User: The target is a STAS domain-containing protein from a Leptospiraceae bacterium: MGEDFKLSIEYEKDGTIPVIYLEGEITSEADEDISSAYSSIPSELKKKVVIEFSKTMYINSAGIATLIGLITKASEAQGKIEFSGLNSHFKKVMDIVGLADFVVIHDSLEQALEN

The starting design is this antibody Fv: VH: QVQLVQSGAEVKKPGSSVKVSCKASGGDSNIQILGWVRQAPGQGLEWVGSVMIGLGKPNYARKFQGRVTITADKSSNIAYMELTSLRFEDTAVYYCAREPVNPSSDDGGGWVRQIDVWGQGTTVTVSS VL: QSALTQPPSASGSPGQSVTISCTGTYNDVEDFEFVSWYQQHAGKVPKLMIFENSQRPSGVPDRFSGSKSGNTASLTVSGLQAEDEADYYCSSYVLSLKTFVFGGGTKLTVL

Co-folded model of the target and the binder:
């Protein structure tokens, strides 16, 4: 795709908080990678998983659908998805889609890791 | 290609409740938000509320808060609208509607939420 | 308090152009950023004619056009035909209220 999609996962705060970093464009092509990354997280660490958007350049409807699926899956497993690194544009997108009601949106990754 | 098929007409007494269903089929399946719009005889269109399939949190127009419950079943792609404490003025056609959310077609990066597909309508008549 | 105001009626002769206005009165300047227009013939379901202020869905004739300037959106029907006689509604999603709002409707008569 035009902007190289990249995903990495790091276990922050002494290995207790998984953070999935999303870079580039989040479209239907990213769905399988994002789903796989989430599934790879040990179940005992899924109580809080942070999705980090600081290097995200673009999200379309298919990308949003992937995020909805993740939130639903986490809820069914009694886990939680939280967001960090959204710029003001993407925060507005989360509002118009309605996702802002279902996830904690932190101003920074540092703030996400404090709780 | 998207079709919204609604349950059949209802005749109800004042003070009772009605539950209308809407099944979505066909089309893409990205973000699925199903809404309800009603139209009393000879009157305009009035949005009632909506629900996102999957996450299940509804939003309601203020006029209906407390009397309406909108739910959805993710596995069947069916949304429901239940209106309680029915009054004569609730007599209307109740339309199910799809509310897609997409990036705008320009380069501005905006996002658009709109109603694009309508169900056939369900007539609810409240009479003694 | 956000509302969309339309004239209750409009008319034109076959072949002429008619423009229907839709003016937002709102608490937030961004509340009516994108306006859609719906056509409803008597006894029929509404049909989307214009979305994103000026875009036409596939199958809608190009004699239907939309525009927006400030808080006023316009639907223009050129080359007016008898079958254009219908009610026309504007609508927008109001983000600050998380609701859709419809205008009161305009009955278009073809003379």
């Amino acid at each position: 795709m035009g902007e190289d999609f990249k995903l990495s996962i790091e276990y922050e705060k002494d290995g207790t908080i998984p953070v999935i970093y999303l870079e580039g464009e989040i479209t239907s092509e990213a769905d399988e990678d994002i789903s796989s990354a989430y599934s790879s997280i040990p179940s005992e660490l899924k109580k809080k998983v942070v999705i980090e958007f600081s290097k995200t350049m673009y999200i379309n409807s298919a990308g949003i659908a992937t995020l909805i699926g993740l939130i639903t899956k986490a809820s069914e497993a009694q886990g939680k998805i939280e967001f960090s690194g959204l710029n003001s544009h993407f925060k507005k997108v989360m509002d118009i889609v309605g996702l802002a009601d279902f996830v904690v949106i932190h101003d920074s990754l540092e703030q996400a890791l404090e709780n | 290609q998207v079709q919204l098929v609604q349950s059949g007409a209802e005749v109800k007494k004042p003070g009772s409740s009605v539950k209308v269903s809407c099944k979505a089929s066909g089309g893409d399946s990205n973000i699925q938000i199903l809404g309800w719009v009603r139209q009393a005889p000879g009157q305009g269109l009035e949005w009632v509320g909506s629900v996102m399939i999957g996450l299940g949190k509804p939003n309601y127009a203020r006029k209906f808060q407390g009397r309406v419950t909108i739910t959805a079943d993710k596995s069947s792609n069916i949304a429901y609208m239940e209106l309680t404490s029915l009054r004569f003025e609730d007599t209307a056609v109740y339309y199910c509607a799809r509310e897609p959310v997409n990036p705008s077609s320009d380069d501005g990066g905006g996002w658009v939420r709109q109603i694009d597909v309508w169900g056939q309508g369900t007539t609810v008549t409240v009479s003694s | 308090q956000s509302a969309l105001t339309q004239p209750p009626s409009a008319s034109g002769s076959p072949g002429q152009s008619v423009t229907i206005s839709c003016t937002g009165t709102y608490n937030d300047v961004e509340d009516f950023e994108f306006v859609s227009w719906y056509q409803q013939h008597a006894g029929k379901v509404p049909k989307l004619m214009i979305f994103e202020n000026s875009q036409r869905p596939s199958g809608v004739p190009d004699r239907f056009s939309g525009s927006k300037s400030g808080n006023t959106a316009s639907l223009t029907v050129s080359g007016l035909q008898a079958e254009d006689e219908a009610d026309y509604y504007c609508s927008s999603y109001v983000l600050s209220l998380k609701t859709f709002v419809f205008g009161g409707g305009t009955k278009l008569t073809v003379l």

How does it sit?

Advisor: It covers a largely hydrophobic, helical patch. VH I31, M52, L55 and W111 share the target's I64, I68, V93, V97 and F102, while VH R113 and VL L95 meet its I96. At the edge, VL E33 and K98 form salt bridges with target K92 and D101. Numbering is sequential along each chain. All structures and binding effects here are computed predictions, not measurements.

User: What happens in the first trial, VH N30L with R113S?

Advisor: The pair is predicted to impair binding greatly, so the start remains the template, our running best. In CDR-H1, L30 trades target S61 and A62 for A65. In CDR-H3, the short serine loses arginine's hydrogen bond to the target I96 backbone and most of its packing there. The pose shifts, and either mutation could be responsible.

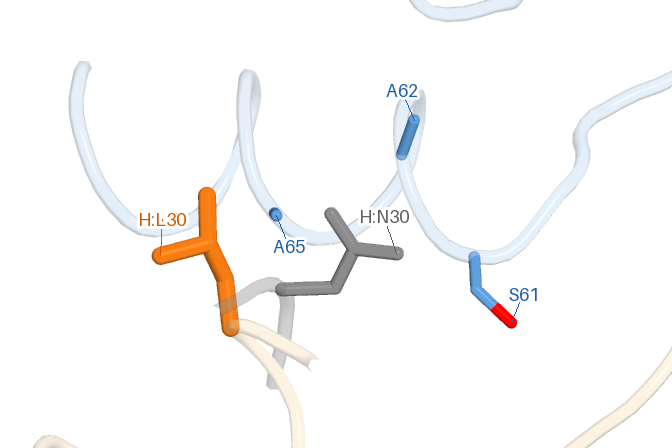
VH N30L near target S61, A62 and A65, with the old side chain gray, the new orange and target residues blue. In every panel, a dashed line is a polar contact in that particular model; the text follows the consensus of the predictions, so the two can differ.

User: And VH I31Y, N102H and W111T?

Advisor: This is a far poorer predicted binder and is dropped. Y31 and H102 make no steady target contact. Tryptophan spanned target N60, S61, I64, V93 and V97, but threonine keeps only V93, probably leaving the hydrophobic center poorly covered.

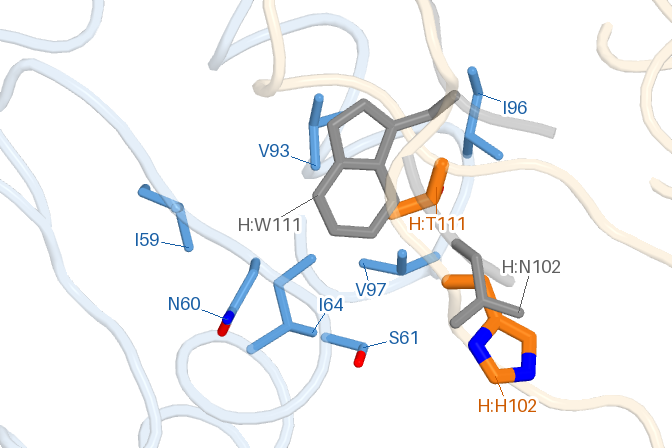
VH W111T and N102H with target N60, S61, I64, V93 and V97.

User: What about VH I31L, N102A and G109Y?

Advisor: Predicted binding is about unchanged, and the template stays. L31 holds target I64 and I68 but releases S61 and V97. A102 loses the hydrogen bond to S61, while Y109 keeps the backbone bond to target H89 and adds packing against it. Gains and losses may cancel.

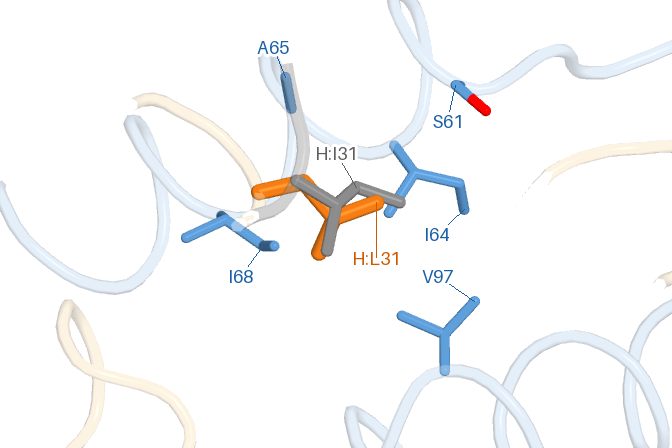
VH I31L with target S61, I64, I68 and V97.

User: How do VH M52V and G54N fare in CDR-H2?

Advisor: They are expected to hurt and are not kept. The shorter valine only grazes target I68 and V97, where methionine rested. N54 gains I68 and a backbone hydrogen bond to T72, apparently too little compensation, since VH I31 also leaves I68 and V97 and the VL E33 salt bridge breaks.

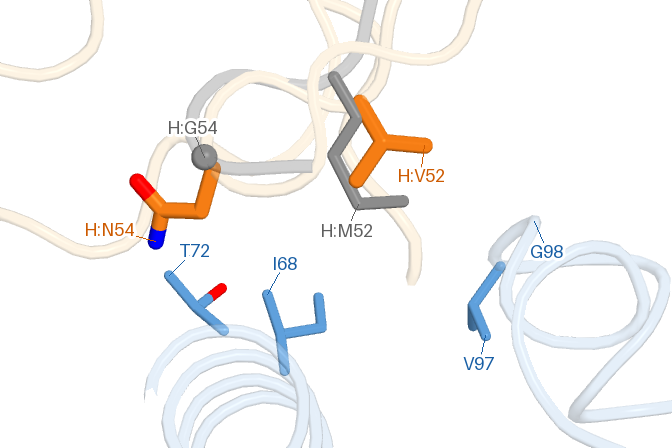
VH M52V and G54N with target I68, T72, V97 and G98.

User: VH L55M with N102S?

Advisor: The prediction is essentially level, so the template stands. Methionine, also hydrophobic, retains target I68, I71 and F102, though not T72. S102 gives up the hydrogen bond to target S61 and the VL E33 salt bridge disappears, suggesting neither is essential.

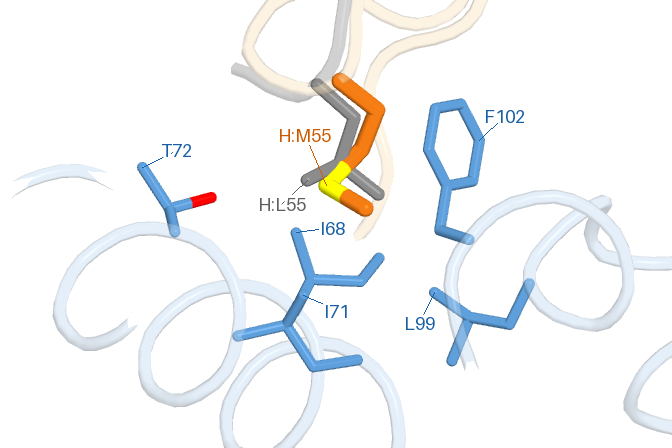
VH L55M with target I68, I71, T72 and F102.

User: What does VH I31L with M52L do?

Advisor: It gives a poorer predicted binder, which is set aside. L31 withdraws to a faint touch on target A65, and L52 keeps I68 but loses V97. VH W111 also comes off N60, S61 and I64. Despite new contacts from VH Q32 and G54, the center seems to loosen.

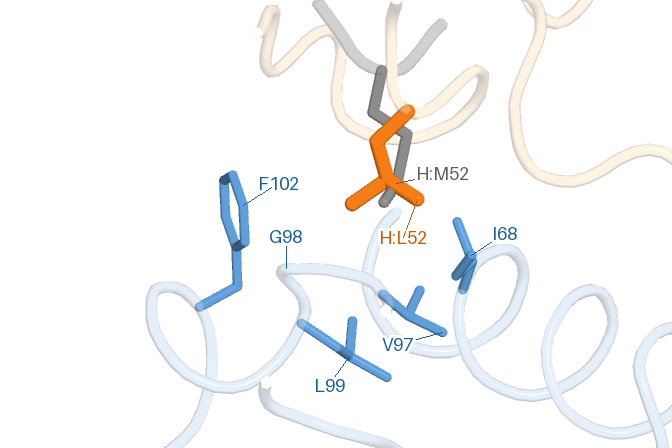
VH M52L with target I68 and V97.

User: And VH M52D, G54S and L55M?

Advisor: These are predicted to impair binding and are discarded. D52 has no lasting contact, plausibly because a carboxylate suits target I68 and V97 badly. S54 merely brushes I68, and M55 exchanges I71 and T72 for L99. VH I31 again loses I68 and V97.

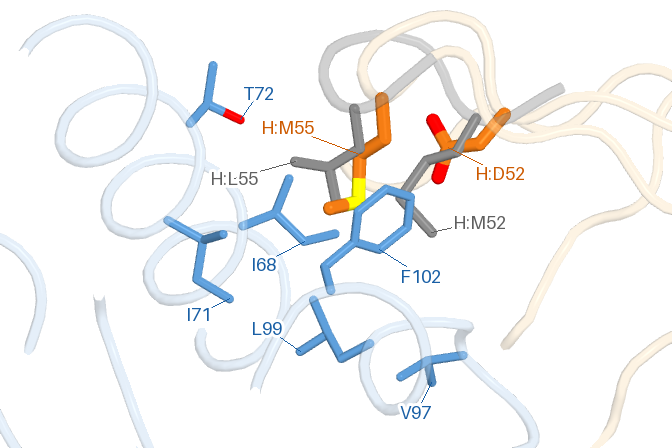
VH L55M and M52D with target I68, I71, V97, L99 and F102.

User: What about VH N30W and R113Y?

Advisor: They are expected to hurt severely and go no further. Large rings replace the polar side chains that met target S61, A62 and I96. The complex cannot be placed reliably, so contacts cannot explain the result.

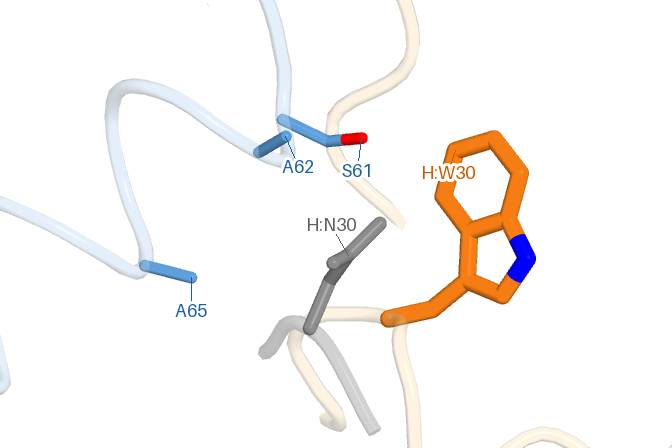
VH N30W with target S61, A62 and A65.

User: VH I31N with L55E?

Advisor: This variant is a much poorer predicted binder and is rejected. Its position on the target is uncertain. Both original side chains lay against hydrophobic residues, including target I68, so burying an amide and a charge there would probably be costly.

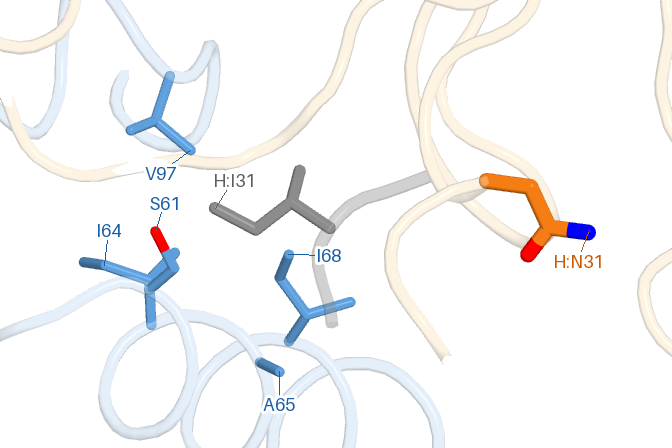
VH I31N, overlaid on the template's pose, with target S61, I64, I68 and V97.

User: How about VH N30H, I33F and R113G?

Advisor: Together they are predicted to impair binding sharply, leaving the template unchanged. H30 and G113 lose their hold on the target, and the Fv sits differently. F33, replacing an isoleucine that skimmed target V97, now meets I96. Losing the arginine may matter, but every trial replacing it also changes VH N30.

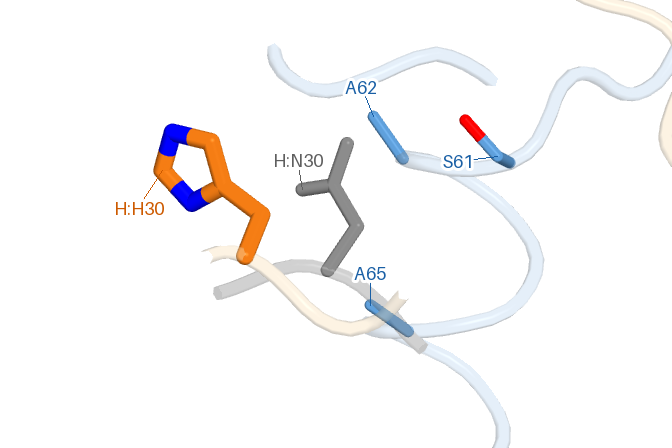
VH N30H with target S61, A62 and A65.

User: What of VH I31L and N102G with VL D28P?

Advisor: This combination is predicted to improve binding and becomes the template. L31 keeps target S61, I64 and I68 but not V97, G102 loses the hydrogen bond to S61, and VL position 28, in CDR-L1, makes no steady contact before or after. These contacts do not explain the gain; altered loop shape might.

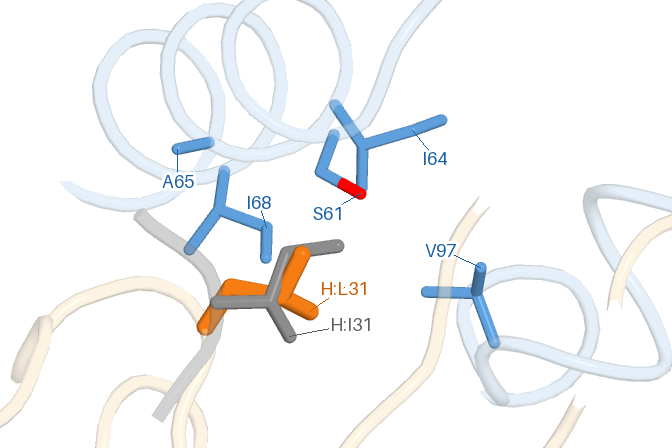
VH I31L with target S61, I64, I68 and V97.

User: On that template, what do VH G54A and G109Y do?

Advisor: They are expected to help, and both carry forward. G109 only grazes target H89 in this template, and Y109 restores the backbone hydrogen bond. A54 adds a light touch on I68 beside T72, and VH N30 gains a hydrogen bond to the target A65 backbone. Replacing glycines may steady the loops, though neither mutation is tested alone.

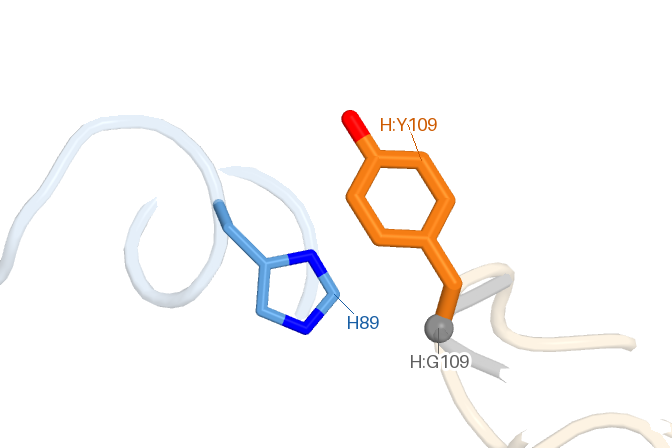
VH G109Y with target H89.

User: And VH K57R with W111Y?

Advisor: The result is a far poorer predicted binder, so neither is adopted. R57 lies against target F102 as lysine did. Y111 keeps I64, V93 and V97, loses N60, and gains I96 and a hydrogen bond to the I59 backbone. The contacts hardly account for so large a drop, though tryptophan's broader ring may fill the site better.

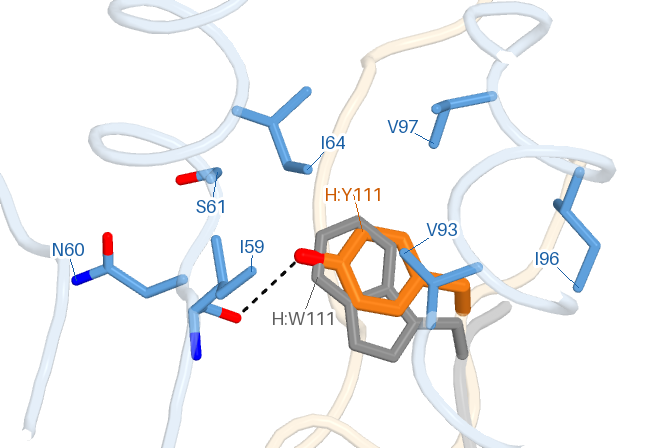
VH W111Y with target I59, N60, I64, V93, I96 and V97.

User: What about VH M52L with K57A?

Advisor: This is a better predicted binder and the new template. L52 keeps target I68 but releases V97, which VH L31 and I33 now cover. A57 still meets F102, and VH W111 gains I96, although the VL E33 salt bridge goes. Leucines at 31 and 52 were expected to hurt in the starting design, so their fit probably depends on the surrounding residues.

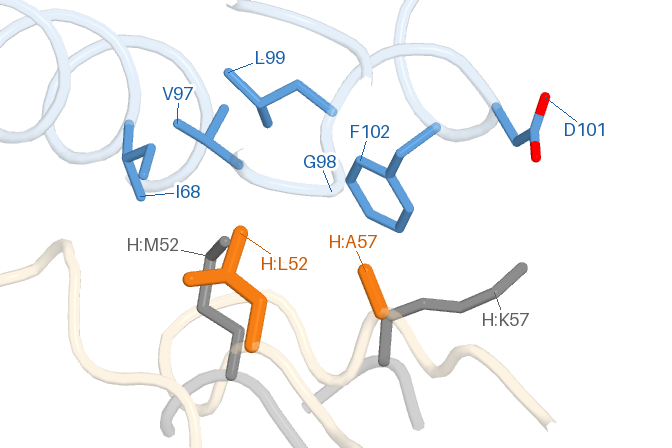
VH M52L and K57A with target I68, V97 and F102.

User: And VH N30D and L31K with VL E30D?

Advisor: They are expected to hurt, and the template is retained. VH D30 loses the hydrogen bond to target A65 and its contact with I68. K31 only brushes A65, where leucine also covered S61, I64, I68 and V97. VL position 30 bridges to target K92 with either acid, so the VH charges are the likelier cause.

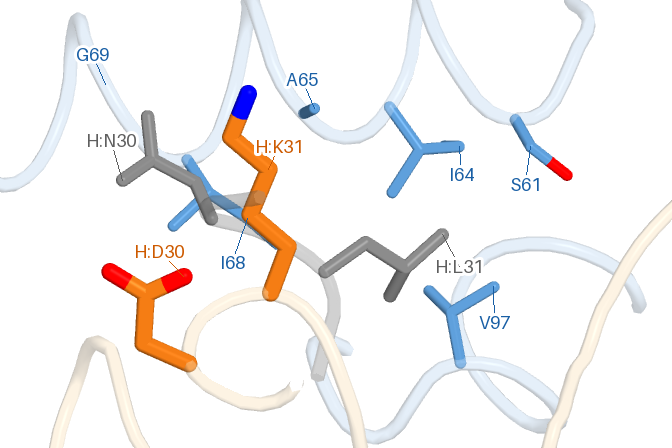
VH L31K and N30D with target S61, I64, A65, I68 and V97.

User: Which design is best overall, and what does this target want?

Advisor: The best carries VH I31L, M52L, G54A, K57A, N102G and G109Y with VL D28P. It is a far better predicted binder than the start, with a confidently modelled interface: VH: QVQLVQSGAEVKKPGSSVKVSCKASGGDSNLQILGWVRQAPGQGLEWVGSVLIALGAPNYARKFQGRVTITADKSSNIAYMELTSLRFEDTAVYYCAREPVGPSSDDGYGWVRQIDVWGQGTTVTVSS VL: QSALTQPPSASGSPGQSVTISCTGTYNPVEDFEFVSWYQQHAGKVPKLMIFENSQRPSGVPDRFSGSKSGNTASLTVSGLQAEDEADYYCSSYVLSLKTFVFGGGTKLTVL

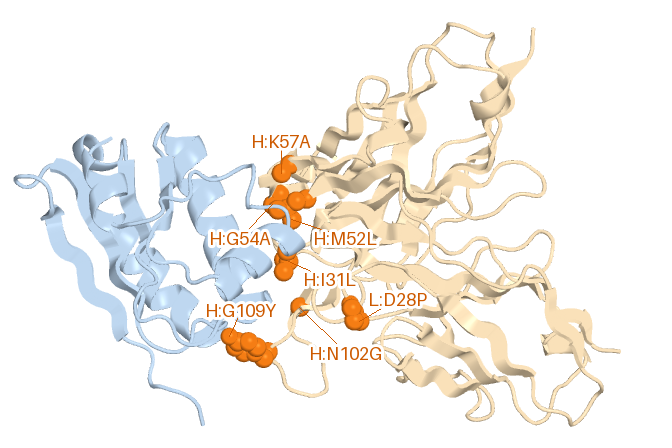
The final complex, with the target pale blue, the binder pale orange and side chains that differ from the start as orange spheres.

The predictions favor hydrophobic coverage of target I64, I68, V93, I96, V97 and F102: aliphatic side chains at VH 31, 52 and 55, tryptophan at VH 111, and leucine at VL 95. Small residues suffice at VH 57 and 102. Around that core, they favor keeping VH N30 and R113 for hydrogen bonds to the target backbone at A65 and I96, with a VL acid facing target K92 and VL K98 facing D101. They argue against polar or charged residues at VH 31, 52 and 55, smaller ones at VH 111, and replacing VH N30 and R113 together. Since every trial combines mutations, these preferences for single positions remain inferences.